Interviewer: What is the target?

Designer: It is an MqsA family antitoxin, or possibly one domain of it, from a type II toxin-antitoxin system of Collinsella bouchesdurhonensis. The site spans its N-terminal loop, glutamate-bearing strands and a neighbouring helical surface.

Interviewer: The target sequence is: MKCVECGHELRLTREPLTETYRGEAFTVDGIERLACDGCGEYEIDATEADRLSEAITEAYAKRHGLLTPAEIKGIRKTLEMTQAQFEKLLGVAKPTVSRWENGASQPTATACQLMRAIRDCPSVLPSLGVRVAASGSGIEAPTFSVIQGGKTAWHACQQAKTGDGDFEMRM

The starting design, a 74-residue minibinder, is: QNPEEREAFIKIIREELKEVFEERGLPFGNYDSRRIRWIAVRYLDKRKGFRLPPEELARKARELINALADALEQ

Co-folded model of the target and the binder:
């Protein structure tokens, strides 16, 4: 197949590929493509194009301290919500969550902070309009404490709420 | 689809993309322009756009590319 820009024969390669995304360079390994050595253009199939997009989006997210597509999907799955339910929870339009999880767009820093707060302090869910089912007949309010990497983030939750102690889930 | 038909199909889509980006003052030949091309190629290929007359394929490609560029600028 010939390059549609300059007519040179395209070469199959998996050499490191550097792209500029949002003004920044990212180098991705192992992307199979038909590259033009004359002009630097390349042709890529749908599967490899998706892999490249996901890799660049993930690298951007990691560099900027944003949640990655995988992390966003993980938070939603932990809540057992559909993308539509999660969009309603976060107050974002359709299809914003799909775009984040596919790597088509980046979440804002504000959206990331909200999702982290939900992940680390689920007791904020009633304040966001979510009813929590009272299963297991446990009547005591949950007690939260700050732990690293845990689902419990009591100090972070205290800093995120509007100042009263009434952030416990309804039972 | 043989290689020559594939090349012609991609070339039509690429030429429309280049024209749209030029009209909008967007840089051509960067990752955003290549991503829009791949999405457009996939979409039109799935709908057998390679069977359309070149002029009709170009028109459909332009419509799709404008929609994708609008979404990109959001």
């Amino acid at each position: 197949m010939k390059c549609v820009e300059c007519g040179h024969e395209l070469r199959l390669t998996r050499e490191p590929l550097t792209e500029t995304y949002r003004g920044e360079a990212f180098t991705v390994d192992g992307i199979e493509r038909l590259a033009c050595d004359g002009c630097g253009e390349y042709e890529i199939d749908a599967t490899e194009a998706d892999r490249l997009s996901e890799a660049i989006t993930e690298a951007y997210a990691k560099r900027h301290g944003l949640l990655t597509p995988a992390e966003i999907k993980g938070i939603r799955k932990t809540l057992e919500m559909t993308q539509a339910q999660f969009e309603k929870l976060l107050g974002v339009a359709k299809p914003t969550v799909s775009r984040w999880e596919n790597g088509a767009s980046q979440p804002t820093a504000t959206a990331c902070q909200l999702m982290r707060a939900i992940r680390d302090c689920p007791s904020v869910l009633p304040s966001l309009g979510v009813r929590v089912a009272a299963s297991g007949s446990g009547i005591e309010a949950p007690t939260f404490s700050v732990i690293q990497g845990g689902k419990t983030a009591w100090h972070a939750c205290q800093q995120a709420k509007t100042g009263d102690g009434d952030f416990e889930m309804r039972m | 689809q043989n290689p020559e038909e594939r090349e012609a199909f991609i070339k039509i889509i690429r030429e429309e993309l280049k024209e749209v980006f030029e009209e909008r003052g967007l840089p051509f030949g960067n990752y955003d322009s290549r991503r829009i091309r791949w999405i457009a190629v996939r979409y039109l290929d799935k709908r057998k756009g390679f069977r359309l007359p070149p002029e009709e394929l170009a028109r459909k490609a332009r419509e799709l590319i404008n929609a994708l560029a609008d979404a990109l600028e959001q």

What kind of evidence do we have?

Designer: All structures and binding outcomes here are computed, not measured. Each mutant is compared with the parent sequence, meaning the best design so far.

Interviewer: I'm tempted to drop E7H from the panel. Would that mean missing a better binder?

Designer: Yes, keep it; it is predicted to bind better. In the binder's first helix, Glu7 lies against target Met1 and Lys2 and hydrogen bonds to the Lys2 backbone. Histidine keeps that bond and rests on Lys2 and Val4, so its ring may suit this loop better. E7H joins the parent sequence.

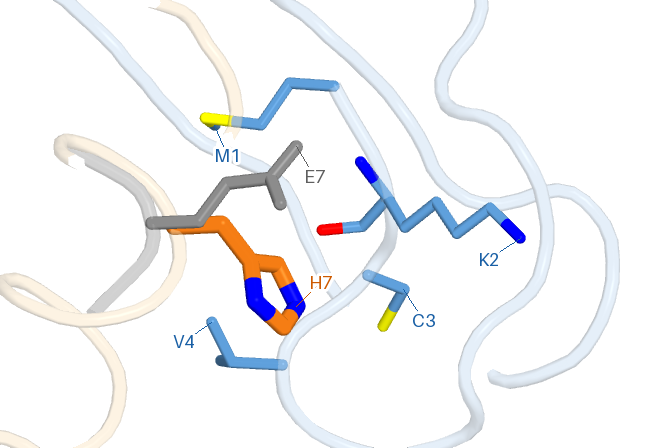
E7H beside target Met1, Lys2, Cys3 and Val4, with the old side chain gray, the new one orange and target residues blue. Only one of the repeated predictions is pictured each time, with dashes for its possible hydrogen bonds; the text counts only contacts that most of the models share.

Interviewer: Is R14H likely to strengthen binding?

Designer: Yes, that is the prediction. This first-helix position still touches target Val4 and Glu5, but its salt bridge to Glu5 becomes a hydrogen bond. Meanwhile, binder Lys11 gains a hydrogen bond to the Val4 backbone, and binder Lys18 pairs with Glu5. Perhaps the shorter histidine leaves its neighbours room to engage. R14H is carried forward.

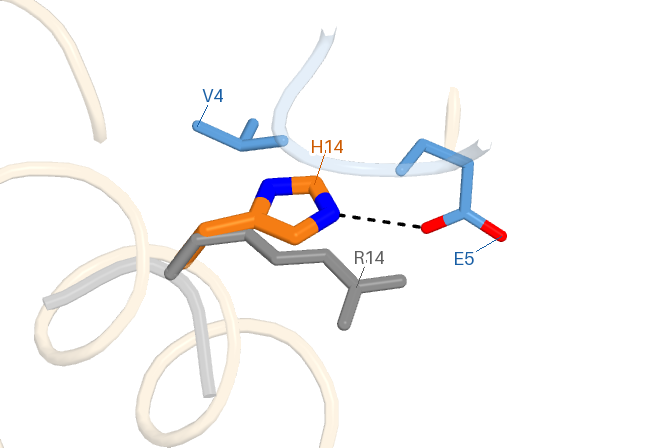
R14H beside target Val4 and Glu5.

Interviewer: Say whether G29R raises binding.

Designer: It doesn't; it lowers predicted binding. Gly29, in a binder loop, only grazes target Glu41. Arginine forms a salt bridge with target Glu5, but the binder shifts, losing the packing of its His7 on target Lys2 and the bridge from its Arg37 to target Glu43. Those losses may outweigh the new pair, and glycine stays.

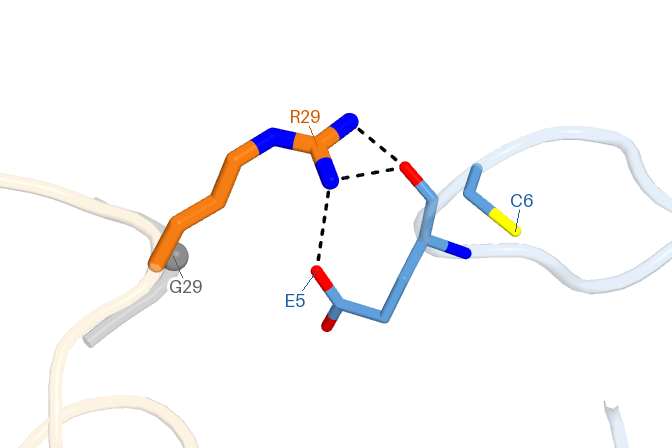
G29R near target Glu5 and Cys6, with the old binder overlaid on the new pose.

Interviewer: Is the F28R mutant predicted to strengthen or weaken binding?

Designer: Neither; predicted binding stays about the same. The binder's loop residue Phe28 hardly reaches target Glu5, whereas arginine forms a salt bridge with it. Binder Asn30, Tyr31 and Asp32 pick up contacts with target Thr20, Ser53 and Tyr21, respectively, but binder Arg42 loses its bridge to target Asp50. The changes may cancel, and F28R is set aside.

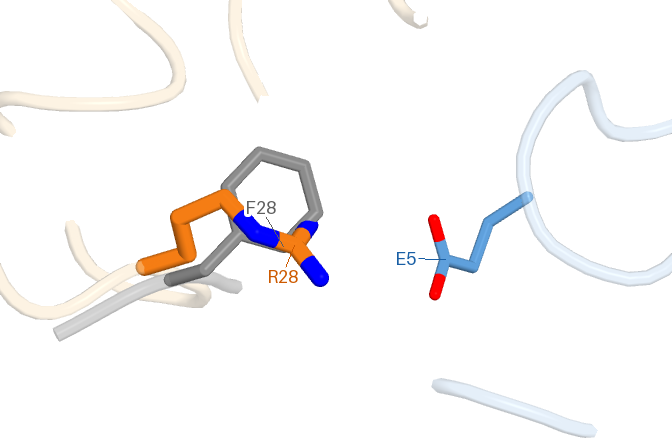
F28R beside target Glu5.

Interviewer: Identify the impact of F28Y on binding strength.

Designer: Computed binding strength is essentially unaffected. Tyrosine remains at the fringe, just brushing target Glu5 and Glu41. The binder shifts, bringing its Tyr31 against target Ser53 and its Tyr43 against target Met171, without evident benefit. Phe28 stays.

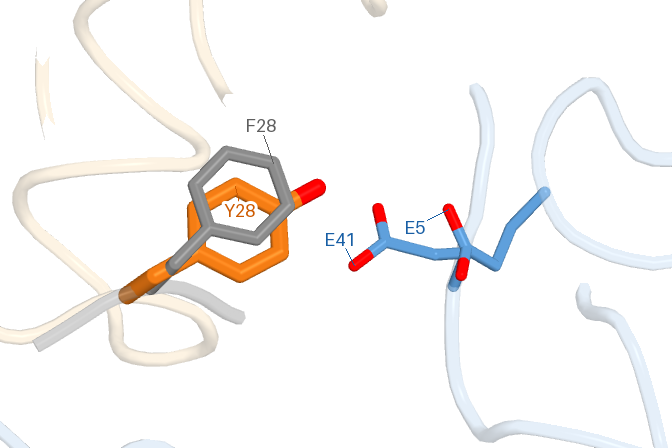
F28Y near target Glu5 and Glu41, with the old binder overlaid on the new pose.

Interviewer: How would you describe the impact of R6V together with R34Q?

Designer: Negative, the prediction says. In the first helix, valine gives up Arg6's contact with target Met1. In the second, Arg34 has salt bridges to target Glu19 and Glu41, while glutamine offers hydrogen bonds to Glu41 and the backbone of target Tyr42. Binder His14 gains contact with Glu41, but binder Glu15 comes near the similarly charged target Glu5. Losing a positive charge between two glutamates is a plausible cause, though the substitutions can't be judged separately. Neither is kept.

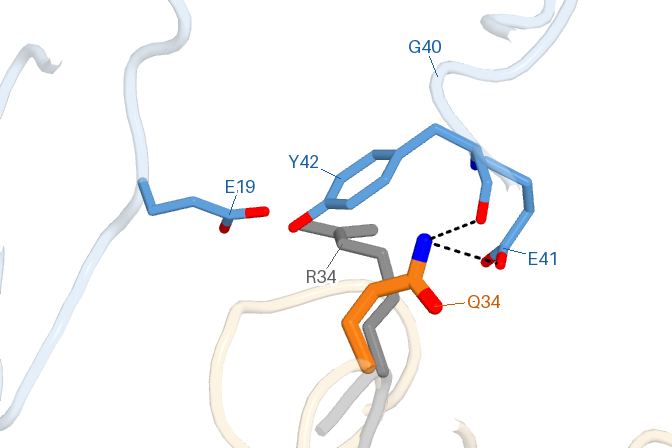
R34Q among target Glu19, Gly40, Glu41 and Tyr42.

Interviewer: Would dropping E15D from the panel mean missing a better binder?

Designer: No, it is expected to bind about the same. Glu15 in the first helix only skims target Val4, and the shorter aspartate has no lasting contact. The pose shifts, but this side chain seems to contribute little either way. Glu15 remains.

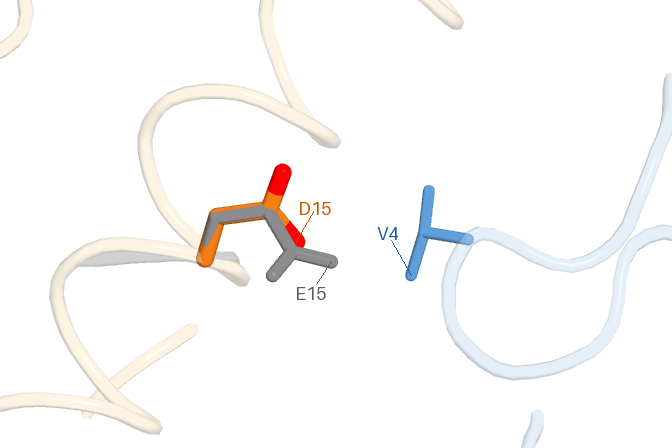
E15D near target Val4, with the old binder overlaid on the new pose.

Interviewer: Is N30T combined with Y31L likely to strengthen binding?

Designer: Yes, stronger binding is predicted. In the binder's loop, Asn30 scarcely meets target Glu19, while threonine sits against target Thr20. Next door, in the second helix, Tyr31 touches target Glu19, Tyr21, Leu52 and Ile56, and its backbone bonds to Glu19. Leucine instead nestles against Tyr21, Ser53 and Ile56, with a backbone-to-backbone hydrogen bond to Thr20.

Other contacts rearrange too: binder Arg34 moves its packing from target Glu41 to Glu19, for example, and binder Trp38 leaves target Leu52. The smaller leucine may let the backbones meet while still covering a hydrophobic patch, but the credit belongs to the pair. Both enter the parent sequence.

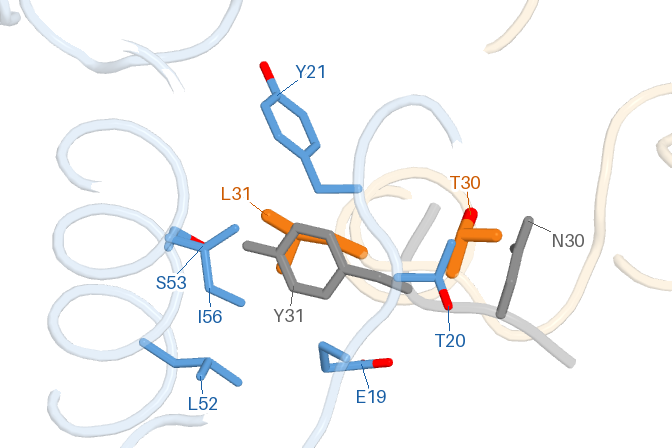
N30T and Y31L with target Glu19, Thr20, Tyr21, Leu52, Ser53 and Ile56.

Interviewer: Say whether G29R raises binding in this new parent sequence.

Designer: It doesn't; modelled binding falls. Gly29 now lightly touches target Glu19, whereas arginine lies against target Glu5 and bonds to its backbone, and the binder adopts a different pose. In both backgrounds, reaching for Glu5 may pull the binder out of a better arrangement. Glycine is retained.

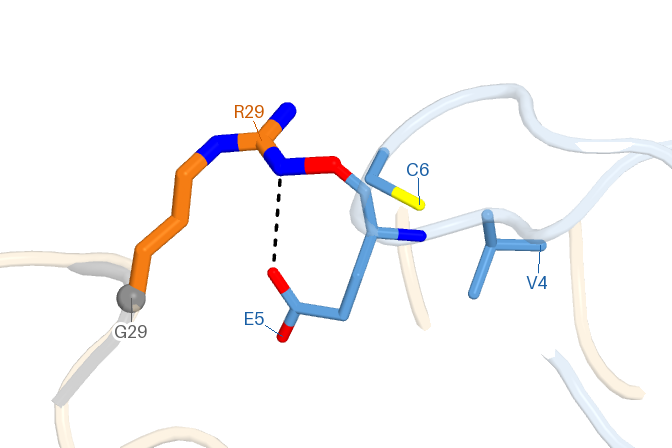
G29R near target Val4, Glu5 and Cys6, with the old binder overlaid on the new pose.

Interviewer: Is the mutant with N2S and P3E predicted to strengthen or weaken binding?

Designer: Neither; the prediction is about level. At the binder's N-terminus, Asn2, Pro3 and the new serine make no stable target contact, while glutamate touches target Met1 and bonds to its backbone. Binder Arg35 gains a hydrogen bond to target Ser53, but binder Arg37 loses its salt bridge to target Glu41. It looks like an even trade, and neither substitution is adopted.

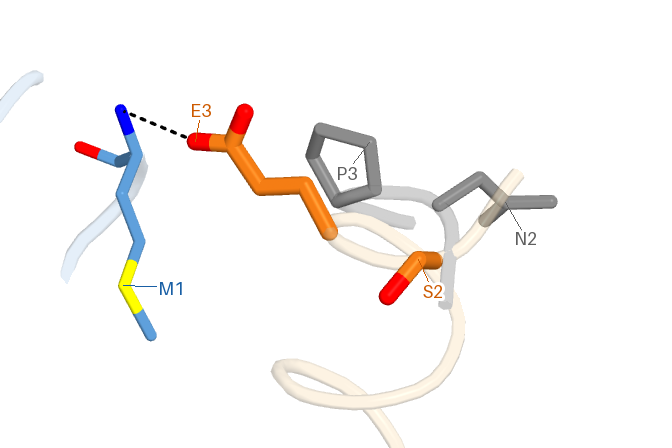
N2S and P3E with target Met1.

Interviewer: Identify the impact of D32P on binding strength.

Designer: Predicted binding strength decreases sharply. Asp32, in the second helix, makes only glancing contact with target Tyr21. Proline makes no steady contact, and the binder sits differently on the target. So slight a lost contact hardly explains the drop. Proline restricts the backbone and lacks an amide hydrogen, so it may distort the segment carrying binder Leu31 and Arg34. Asp32 stays.

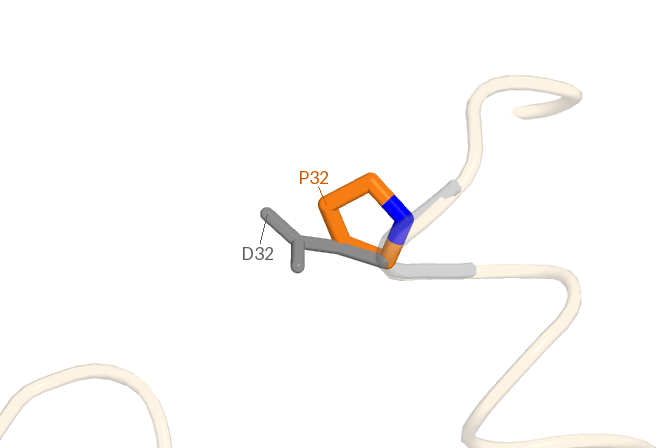
D32P with the old binder overlaid on the new pose and no target residue close enough to draw.

Interviewer: How would you describe the impact of P3E alone?

Designer: Negligible, by the prediction. At the start of the first helix, glutamate reaches target Met1 where proline does not, this time without the backbone bond. Binder Arg35 again gains target Ser53 while binder Arg37 loses its bridge to target Glu41, so that exchange doesn't require N2S. The parent sequence is unchanged.

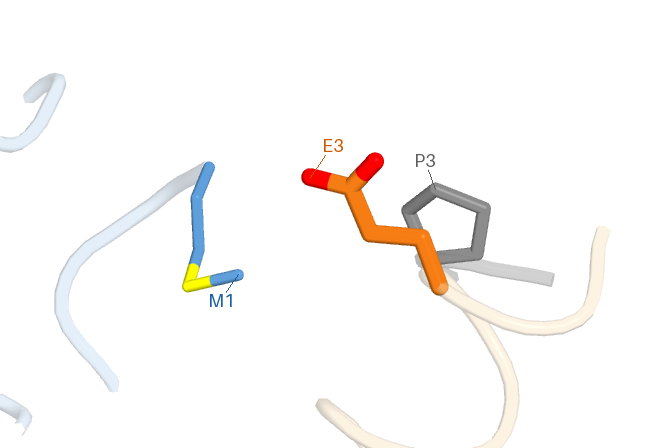
P3E beside target Met1.

Interviewer: Suppose I drop A71I. Would I miss a better binder?

Designer: No, its computed binding is about the same. Alanine and isoleucine at this third-helix position both merely brush target Arg99, so the added bulk seems to find nothing to fill. The bond from binder Arg35 to target Ser53 appears again without a clear gain. Ala71 stays.

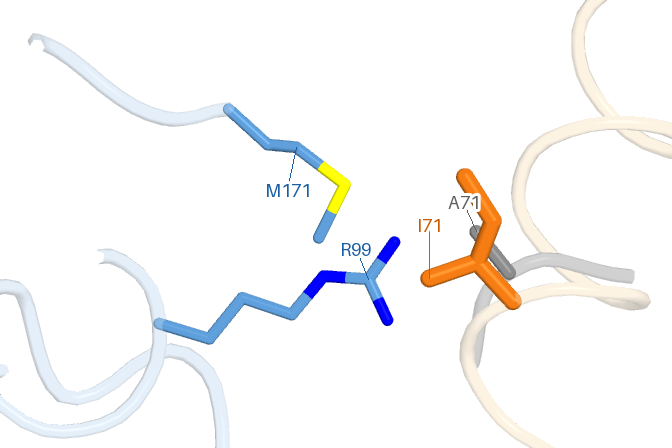
A71I with target Arg99 and Met171.

Interviewer: Is K11R together with G29E likely to strengthen binding?

Designer: No, the pair is predicted to be neutral. In the first helix, arginine keeps Lys11's packing against target Val4 but loses the hydrogen bond to its backbone. The loop glutamate only grazes target Thr20, much as glycine grazes Glu19. Position 29 apparently need not be glycine, although the two substitutions could mask each other. Neither is carried forward.

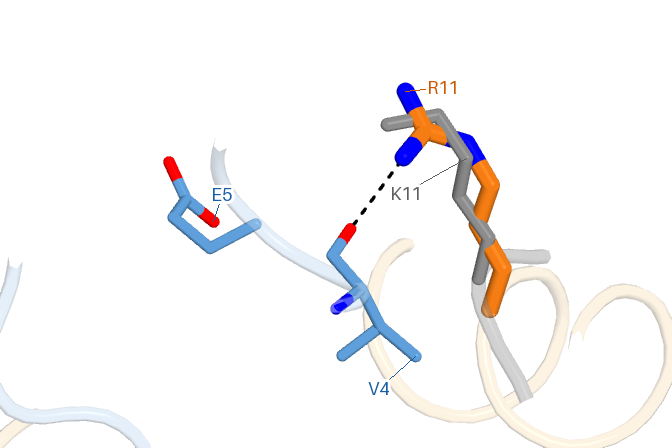
K11R beside target Val4 and Glu5.

Interviewer: Say whether H14Y raises binding.

Designer: It doesn't; predicted binding is flat. Tyrosine reproduces histidine's contacts with target Val4 and Glu41 and its hydrogen bond to target Glu5, adding some packing against Glu5. This suggests that either ring serves, since each can donate a hydrogen bond. His14 remains.

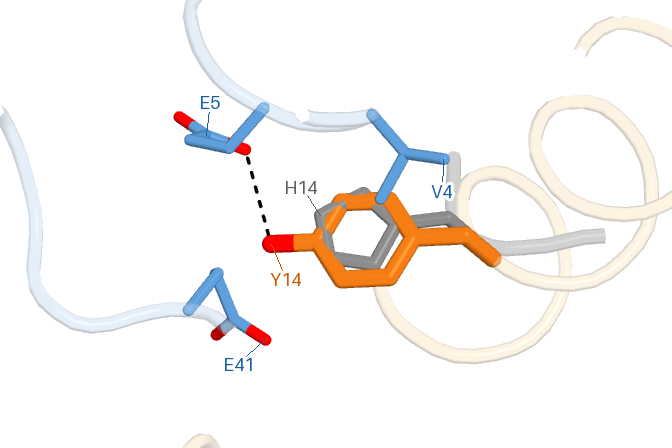
H14Y with target Val4, Glu5 and Glu41.

Interviewer: Is the W38F mutant predicted to strengthen or weaken binding?

Designer: Neither; modelled binding holds about steady. Trp38, in the second helix, covers target Tyr42, Ile44 and Ala49, and phenylalanine keeps Tyr42 and Ile44. Binder Arg34 loses its hydrogen bond to Tyr42 but gains packing against target Glu41, while binder Leu31 and Arg35 also add contacts. A smaller aromatic ring seems adequate for this hydrophobic patch, but Trp38 stays.

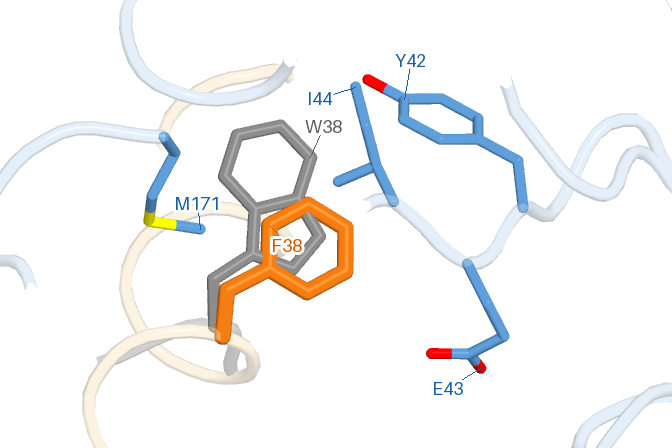
W38F near target Tyr42, Glu43, Ile44 and Met171, with the old binder overlaid on the new pose.

Interviewer: Identify the impact of K11L on binding strength.

Designer: Expected binding strength is largely unaffected. Leucine still leans on target Val4, without lysine's hydrogen bond to the backbone. Packing is redistributed elsewhere: binder His7 leaves Val4, for instance, and target Glu41 exchanges binder His14 for binder Arg37. As with the mutant containing K11R, the hydrogen bond looks dispensable. Lys11 is retained.

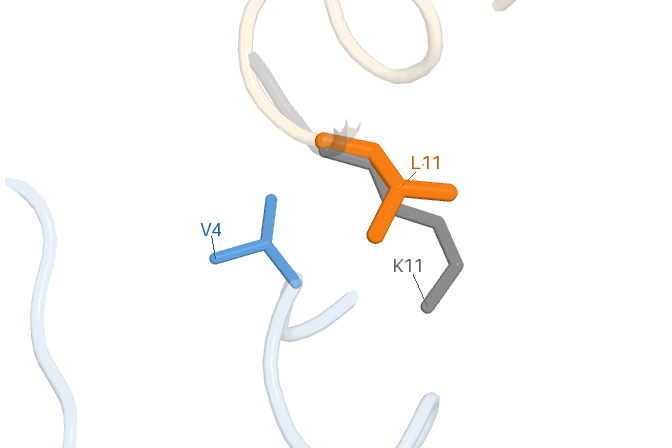
K11L beside target Val4.

Interviewer: How would you describe the impact of T30Y on binding?

Designer: Negative, as predicted. Thr30 rests on target Thr20, but tyrosine finds no steady partner. The binder shifts, and its His7, His14 and Leu31 lose packing against target Val4, Glu41 and Ser53, respectively. The ring may be too bulky where the loop approaches the target's strand. T30Y is left out.

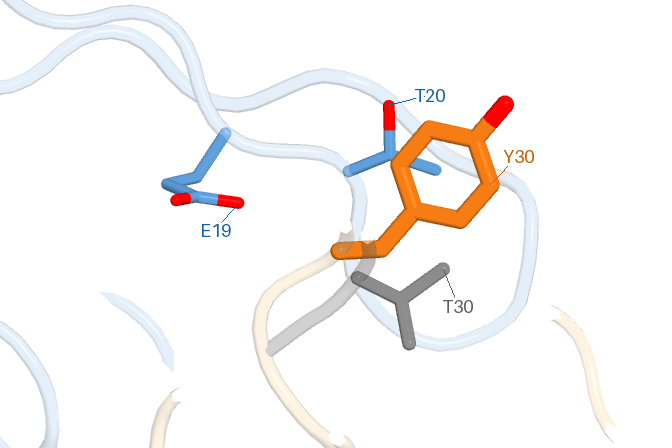
T30Y with target Glu19 and Thr20.

Interviewer: Which design comes out best overall?

Designer: The one carrying E7H, R14H, N30T and Y31L. It is predicted to bind far better than the starting design, and its interface is modelled with confidence.

Its sequence is: QNPEERHAFIKIIHEELKEVFEERGLPFGTLDSRRIRWIAVRYLDKRKGFRLPPEELARKARELINALADALEQ

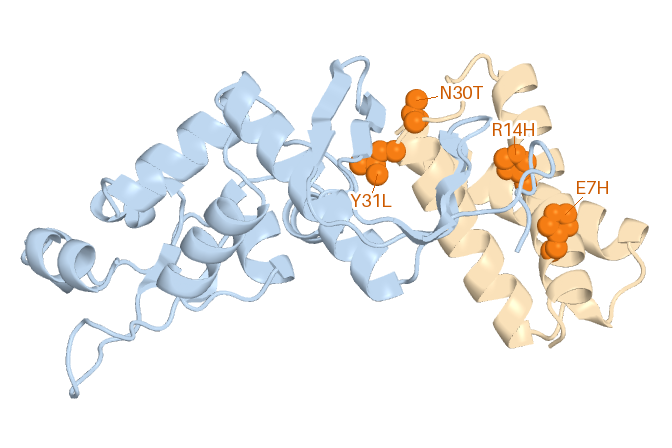
The whole final complex, with the target pale blue, the binder pale orange and the side chains that differ from the start as orange spheres.

Interviewer: So what does this target want from a binder?

Designer: The predictions favor a first helix that covers target Val4 and offers hydrogen bonds to the loop around it. That means histidine at binder position 7, a hydrogen-bonding ring such as histidine or tyrosine at 14, and Lys18 to pair with target Glu5. Binder Ile10 and position 11 add packing against Val4, with lysine or leucine serving similarly at 11.

At the target's strands, they favor the compact pair of binder Thr30 and Leu31, which meets target Thr20 and covers Tyr21 and Ile56. Positive charges at binder positions 34 and 37 complement target Glu19, Glu41 and Glu43, and an aromatic ring at 38 lies over target Tyr42 and Ile44.

They disfavor arginine at binder position 29, tyrosine at 30, proline at 32, and replacing Arg6 and Arg34 together with valine and glutamine. Substitutions at the fringe bring little, and a new salt bridge alone is no assurance of better predicted binding, so weigh each added contact against what it displaces.